# Recognizing the strands of a CheW-like domain

A surface that mixes valines with arginines and acidic residues poses a chemical problem: a binder must cover nonpolar groups without depriving nearby charges of water or partners. The target here, a CheW-like domain-containing protein from Natronoarchaeaceae, presented such a surface to a nanobody. All structures and binding effects described are computed predictions rather than measurements.

Target sequence: MSTELPEKLLELDDEEAGDRDPDPQEEDEETEERERFVVFRIGADRYAVDVESVRSVVEVGEYTRVPRSSDAIDGVMDLRGDITAIIDPRVYLPVGESVSSDLEDQRVLVFDRSSDRQGAGIRVDRVTGVESIPVSRIYRRPAPEAGVDDAALAHELVRAVISDPSDDTRISLLDVEGLVAVAGDA

Starting nanobody: QGQLVESGGGLVQPGGSLRLSCADAGSSFRLLTMAWYRQAPGKERELVARISMYGDTDYADFVKGRFTISRDNAKSTLYLQMNSLKPEDTAMYYCARQELVFGEEKFYWGQGTRVTVSA

Computed backbone of the complex, before any changes:
């Protein structure tokens, strides 16, 4: 019996979740409805966007500065012929104390906006990965029992809060269209 | 969520080479950490190699430079180039897609492709 890896085969028991004899189909069949997000960090805070809204994640390259653009626009990058405006989300988000981070960890999340034609992305401090989140952990309204109060949902660019009742971790789900819109107005 | 389909396994003599492929039918391959694992008869499944969405790689110690993991995001395909194969590399090789649930790793597995290294 494998405990650390192949629990995936016999993950029918909750005790076994995440490690046993692998059965890839069983997790898909037993999983309650889930949504997938790209999770990233800006400063000390974690944010998410729907995976479908992200075209790609790229290294921060050299910007072409755009004279007289708003403070929220770092510049534009040429991503294989797609001129992409790079937004600094810190202009719009309540970012706590700056946490020192390696510049090598920074990334640009390039949004999928094919109907818009204008490319847009945000610069983030680190992308942690794609998370598959049970819908029951996505709170669009205050839920005191889950630690999601009115303040957690107050920001206009926060659509929901992802919270695990057994963990002190909280992730704010961003309104991508709203973010790009406010950056364009500036 | 797409199914993972491995290919490229087979019978090869010691010192030979094989290239494994794993096609991911899902739409988010480009954003995922992908890995190869293997399981020999009577043994636990073990990591062989892992590659992040950025192309950062991590190899098990037993690989010792003989294998190379790579990805082609345009084709949603993961590869494992295996050189200098040894009899102890005989195993079922599995492609894995790694997702997170509140920071905990969850793996989604393919059906595997068999590699046999013998004279």
């Amino acid at each position: 019996m494998s405990t650390e890896l192949p629990e995936k085969l016999l993950e029918l028991d909750d005790e076994e979740a995440g490690d046993r004899d692998p059965d890839p189909q069983e997790e898909d069949e037993e999983t309650e409805e889930r949504e997938r997000f790209v999770v990233f960090r800006i400063g000390a805070d974690r944010y998410a966007v729907d995976v479908e809204s992200v075209r790609s994640v790229v290294e921060v390259g050299e910007y072409t500065r755009v004279p007289r653009s708003s403070d929220a626009i770092d510049g534009v990058m040429d991503l294989r012929g797609d001129i992409t405006a790079i937004i600094d989300p810190r202009v719009y988000l309540p970012v706590g104390e700056s946490v020192s981070s390696d510049l090598e960890d920074q990334r640009v999340l390039v949004f999928d906006r094919s109907s818009d034609r204008q490319g847009a992305g945000i610069r983030v401090d680190r992308v942690t990965g794609v998370e598959s989140i049970p819908v029951s952990r996505i709170y669009r309204r205050p839920a005191p029992e889950a630690g999601v109060d009115d303040a957690a949902l107050a920001h206009e660019l926060v659509r929901a809060v992802i919270s695990d009742p057994s963990d002190d971790t909280r992730i704010s789900l961003l309104d991508v269209e709203g973010l790009v819109a406010v950056a364009g107005d500036a | 969520q797409g199914q993972l389909v491995e290919s490229g396994g087979g019978l090869v003599q010691p010192g030979g080479s094989l290239r494994l492929s794993c096609a991911d039918a899902g739409s988010s391959f480009r954003l995922l950490t992908m890995a190869w694992y293997r399981q020999a008869p009577g043994k636990e499944r073990e990591l062989v190699a892992r590659i992040s969405m950025y192309g950062d790689t991590d190899y098990a110690d037993f690989v010792k430079g003989r294998f190379t993991i790579s990805r082609d995001n345009a084709k949603s395909t993961l590869y494992l180039q295996m050189n200098s194969l040894k009899p102890e590399d005989t195993a079922m090789y599995y492609c894995a897609r790694q997702e997170l649930v509140f920071g905990e790793e969850k793996f989604y597995w393919g059906q595997g492709t068999r590699v046999t290294v013998s004279a």

Numbering is sequential along each chain, not by antibody convention. Each variant was compared with the working design, the best up to that point.

## CDR3 and CDR1 against the strands

The first variant combined E99D and F102N in CDR3. Binder Glu99 had formed a salt bridge with target Arg36, while Phe102 lay against target Ile133, Arg137, Ile162, Ser163 and Asp164. Predicted binding was reduced. No reliable pose emerged, but shorter side chains may have reached these partners poorly.

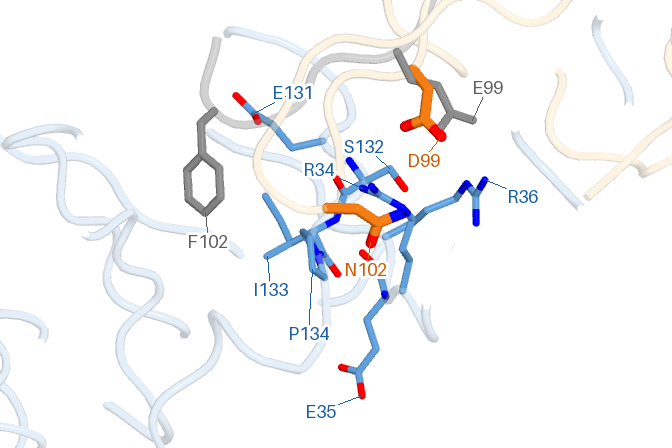
F102N and E99D overlaid on the earlier pose near target Arg36 and Ile133, with old side chains gray, new ones orange and target residues blue. In every panel, a dashed line is a polar contact in that particular model; some don't hold up in repeat predictions, and the text doesn't count them.

L31F and E99Y placed rings where binder Leu31 had touched target Val54 and Val57 and where Glu99 had paired with target Arg36. The variant ranked worse. Its placement was uncertain; crowding and loss of the salt bridge were both plausible causes.

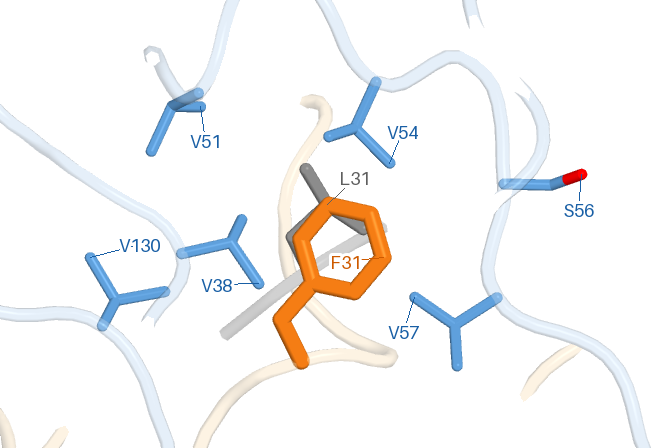
L31F near target Val38, Val54 and Val57.

L100N and F102Y changed the phenylalanine along with binder Leu100, which rested on target Glu131 and shared backbone hydrogen bonds with target Val130 and Ser132. This variant was expected to be a weaker binder. Its geometry was unresolved, though both swaps added polar groups that may have been costly to bury.

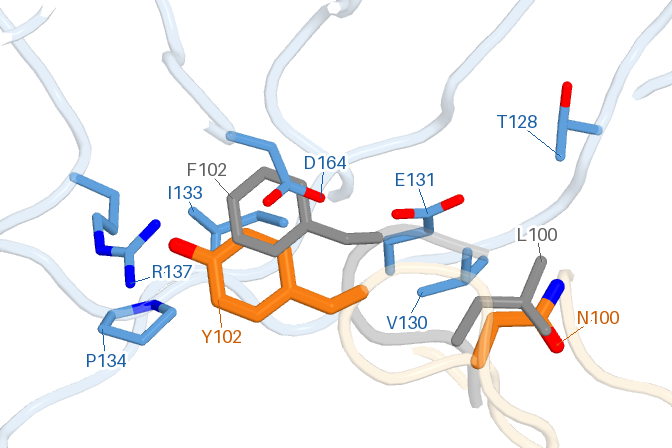
F102Y and L100N beside target Val130, Glu131 and Ile133.

R30W and F107Y altered binder Arg30, which grazed target Arg55 and Ser56, and binder Phe107, which had no lasting contact. Predicted binding was essentially unchanged, and neither swap was kept. In a shifted pose, Trp30 lay against target Ser56 and Val57 to no evident benefit, while Tyr107 found no steady partner.

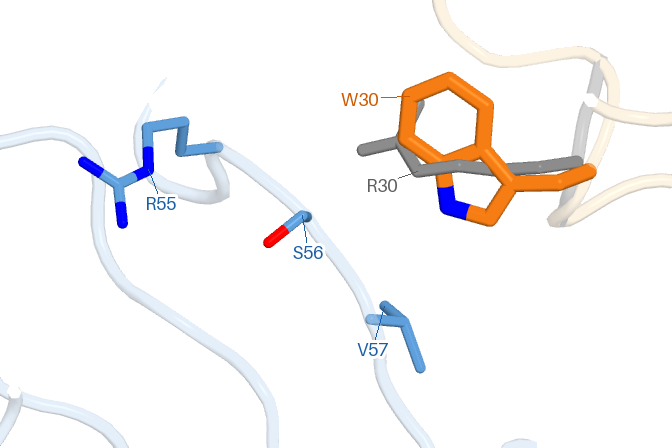
R30W near target Arg55, Ser56 and Val57, with the old binder overlaid on the new pose.

L31G removed the binder side chain beside target Val54 and Val57, and E99R reversed the charge facing target Arg36. The pair was predicted to destabilize the complex greatly. No dependable structure resulted, but lost packing and repulsion between arginines could both have contributed.

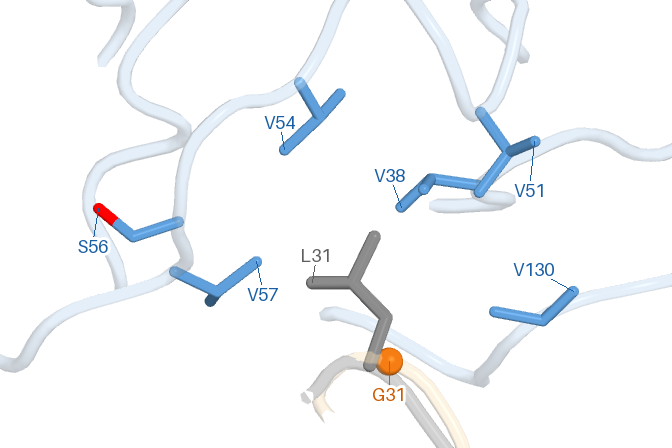
L31G overlaid on the earlier pose near target Val54 and Val57.

F102N, which removed the ring beside target Ile133, was next paired with K106R, at a binder lysine salt-bridged to target Glu27. Predicted binding was weaker. Since arginine preserved the charge, suspicion fell on the missing ring, although the pose was too uncertain to confirm this.

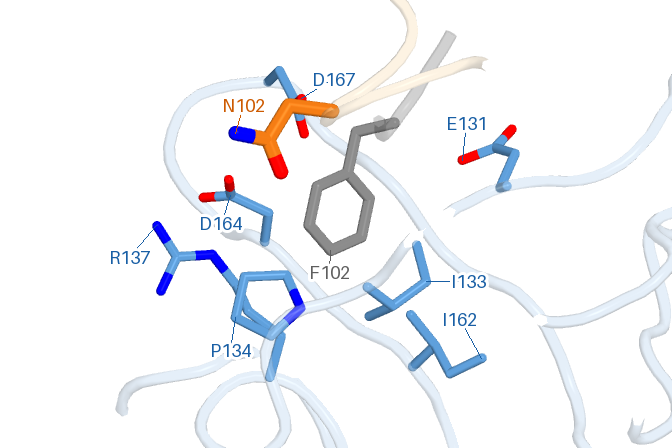
F102N near target Ile133, Arg137 and Ile162.

F102H and F107Q replaced two binder phenylalanines, the first against the target isoleucines and the second without a stable contact. The variant ranked worse and could not be placed confidently. Histidine's smaller, more polar ring may have suited those isoleucines poorly.

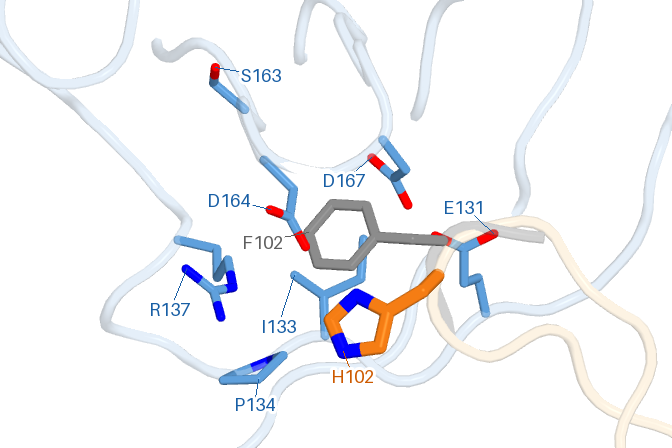
F102H beside target Ile133, Arg137 and Asp164.

Y54N and F102V removed the CDR2 ring touching target Arg107 and Val127, and the CDR3 ring beside target Ile133. Predicted binding was reduced, with no trustworthy pose. Nonpolar character alone may have been insufficient at binder position 102, but the tyrosine swap could equally have mattered.

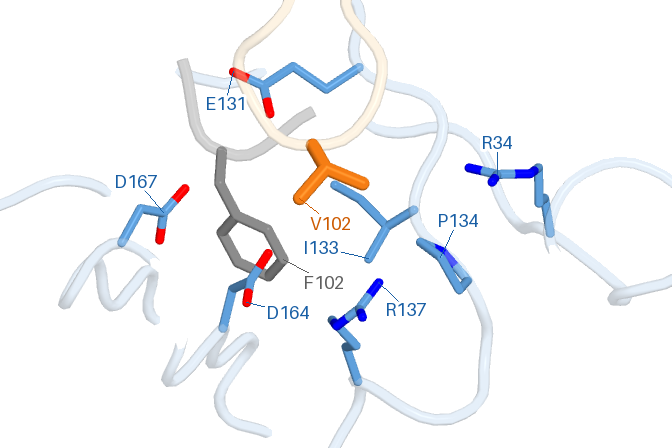
F102V near target Ile133, Pro134 and Arg137.

## Around target Arg34 and Arg55

The working design was still the starting nanobody when L32M and V101N were tried. Binder Leu32 had contacted target Val130, and Val101 had rested on target Ser132. Predicted binding was improved, and both swaps were carried forward. The pose shifted, with Met32 still on Val130 and Asn101 hydrogen-bonding to target Arg34 and, through its backbone, Glu131. A polar side chain plausibly suited this charged neighborhood better than valine.

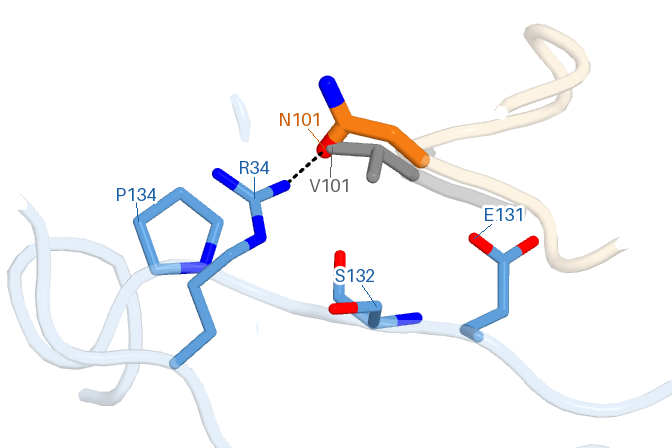
V101N among target Arg34, Glu131 and Ser132.

L31Y enlarged the binder leucine beside target Val54 and Val57, while E99Q neutralized the partner of target Arg36. The variant ranked far worse. No clear pose was obtained, but the result again suggested a need for the leucine, the acid or both.

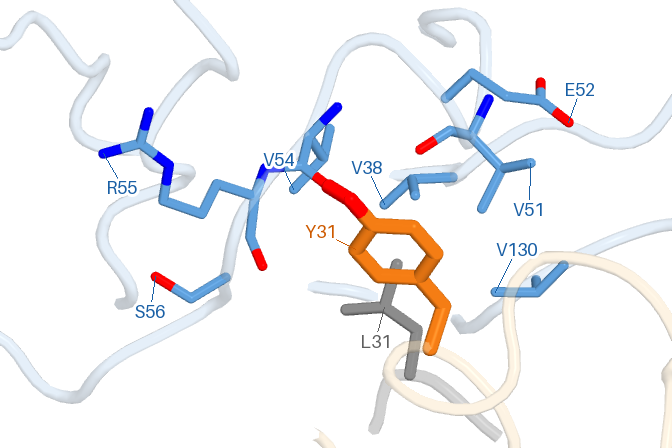
L31Y near target Val38, Val54 and Val130.

N101S and E105P changed the asparagine bonded to target Arg34 and a binder glutamate with no persistent contact. Predicted binding stayed about the same, so the working design stood. In an adjusted pose, Ser101 hydrogen-bonded to target Arg34 and the backbone of Ser132, suggesting that either small neutral polar residue could serve.

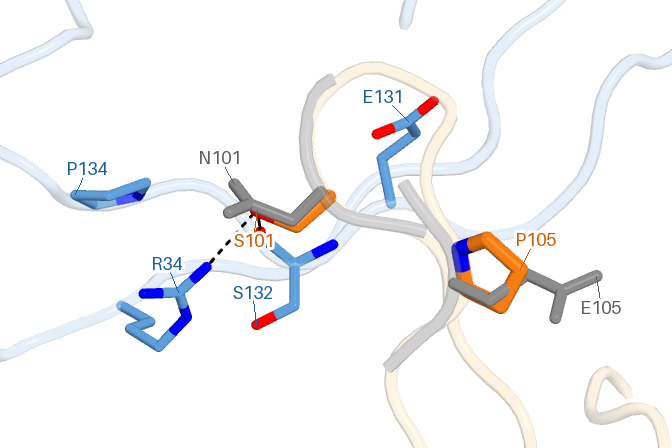
N101S and E105P with target Arg34, Glu131 and Ser132.

R30Q and K106L removed two positive charges. Binder Arg30 had by now bonded to the backbone of target Val54 and Arg55, and Lys106 sat near the like-charged target Arg34. The swaps were predicted to stabilize the complex and joined the working design. As the pose moved, Gln30 bonded to the backbone of target Arg55 and Val57, while Leu106 brushed target Ser132. Relief of repulsion from the target arginines was a possible explanation.

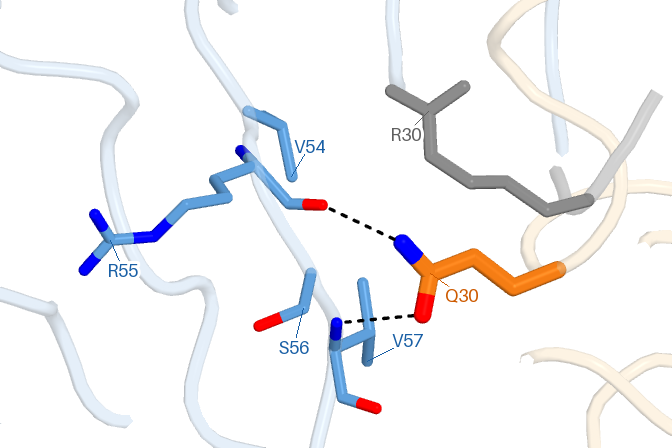
R30Q alongside target Val54, Arg55, Ser56 and Val57.

Q30E charged that backbone-bonding glutamine, and G103K added a side chain where binder Gly103 lightly touched target Glu131. Predicted binding was much weaker. Although Lys103 formed salt bridges with target Asp164 and Asp167 in a shifted pose, Glu30 lacked the glutamine's hydrogen bonds, and binder Phe102 lost its backbone bond to Glu131. The new ion pairs apparently did not repay these losses.

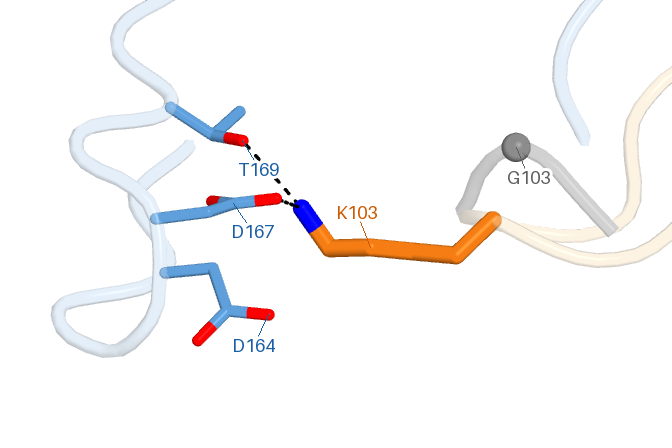
G103K near target Asp164 and Asp167, with the old binder overlaid on the new pose.

L31R and F102E introduced charges at binder Leu31, then against target Val38, Val57 and Val130, and at Phe102, still beside target Ile133 and Ile162. The variant was expected to be a far weaker binder. Its pose was undetermined, but charges would probably have been poorly accommodated against either nonpolar patch.

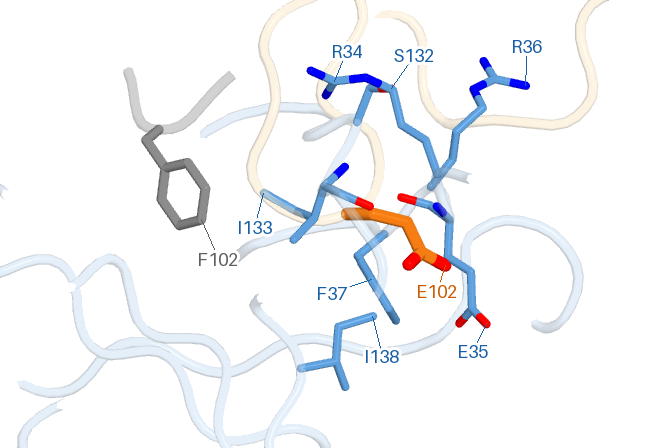
F102E overlaid on the earlier pose near target Arg34, Ser132 and Ile133.

## CDR2 and the polar contacts

M32L restored leucine opposite target Val130, and Y54L replaced a binder tyrosine that touched target Asp105, Arg107 and Arg126 and hydrogen-bonded to the backbone of Asp105 and Val127. Predicted binding was much stronger, and this became the working design. Leu32 retained Val130, Leu54 contacted only Arg107, and a shift brought binder Leu100 onto target Thr128. The contacts did not readily explain so large a gain, though a smaller CDR2 side chain may have let the binder settle better.

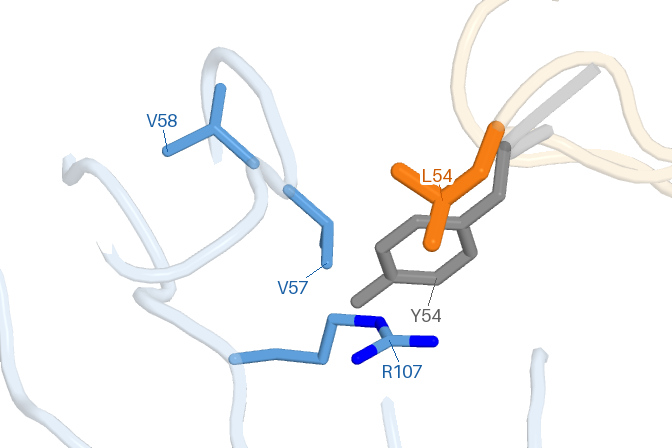
Y54L near target Val57, Val58 and Arg107, with the old binder overlaid on the new pose.

N101D and L106Q altered binder Asn101, hydrogen-bonded to target Arg34, and Leu106, which skimmed target Arg34 and Ser132. The variant ranked worse. The pose shifted, Asp101 formed a salt bridge with Arg34, and Gln106 made no steady contact. Stripping water from the carboxylate may have cost more than the bridge returned, or the leucine may have been missed.

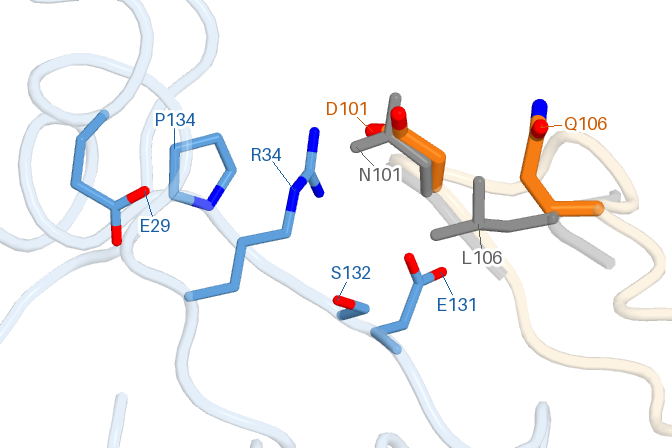
N101D and L106Q with target Arg34, Glu131 and Ser132.

Q30E and L54Q changed binder Gln30, bonded to the backbone of target Arg55, and Leu54, resting on target Arg107. Predicted binding was sharply reduced. In the altered pose Gln54 still met Arg107, but Glu30 only grazed Arg55 and binder Leu100 left target Thr128. Glutamate's charged side chain cannot donate a hydrogen bond to a backbone carbonyl, which may have penalized both variants containing it.

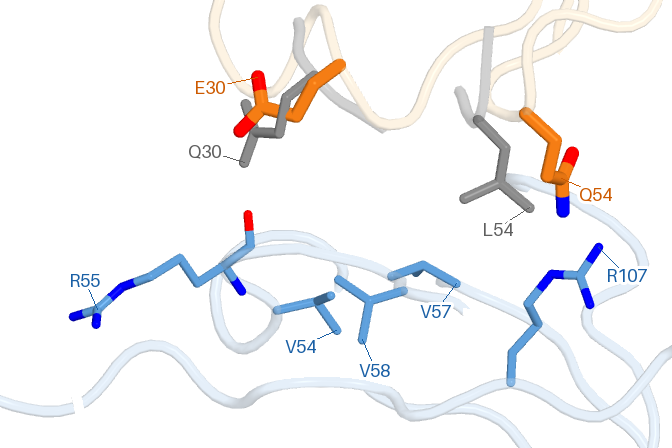
L54Q and Q30E near target Arg55, Val57 and Arg107.

## What the surface asks of a binder

The best design carried R30Q, Y54L, V101N and K106L. It ranked far better than the start, and its interface was modelled with confidence.

Final nanobody: QGQLVESGGGLVQPGGSLRLSCADAGSSFQLLTMAWYRQAPGKERELVARISMLGDTDYADFVKGRFTISRDNAKSTLYLQMNSLKPEDTAMYYCARQELNFGEELFYWGQGTRVTVSA

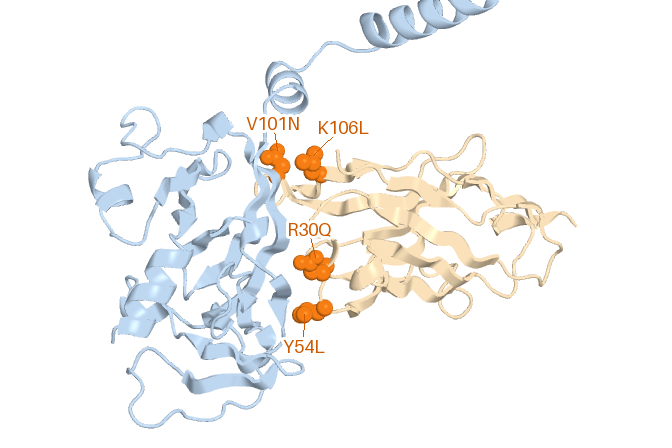
The final complex, with the target pale blue, the binder pale orange and side chains that differ from the start as orange spheres.

The predictions favored a CDR3 that paired its Leu100 backbone with target Val130 and Ser132, laid Phe102 against target Ile133 and Ile162, and offered Glu99 to target Arg36. Binder Leu31, Leu32 and Met53 covered target valines, with Leu54 against target Arg107. Around this core, the preferred residues were neutral: glutamine at binder position 30 for the target backbone, asparagine or serine at 101 for target Arg34, glycine at 103 and leucine at 106.

The predictions disfavored every variant that replaced binder Leu31, Glu99 or Phe102, as well as those with an acid at 30 or 101 or a lysine at 103, even when a new salt bridge formed. Because swaps always came in pairs, these preferences for individual positions remain inferences.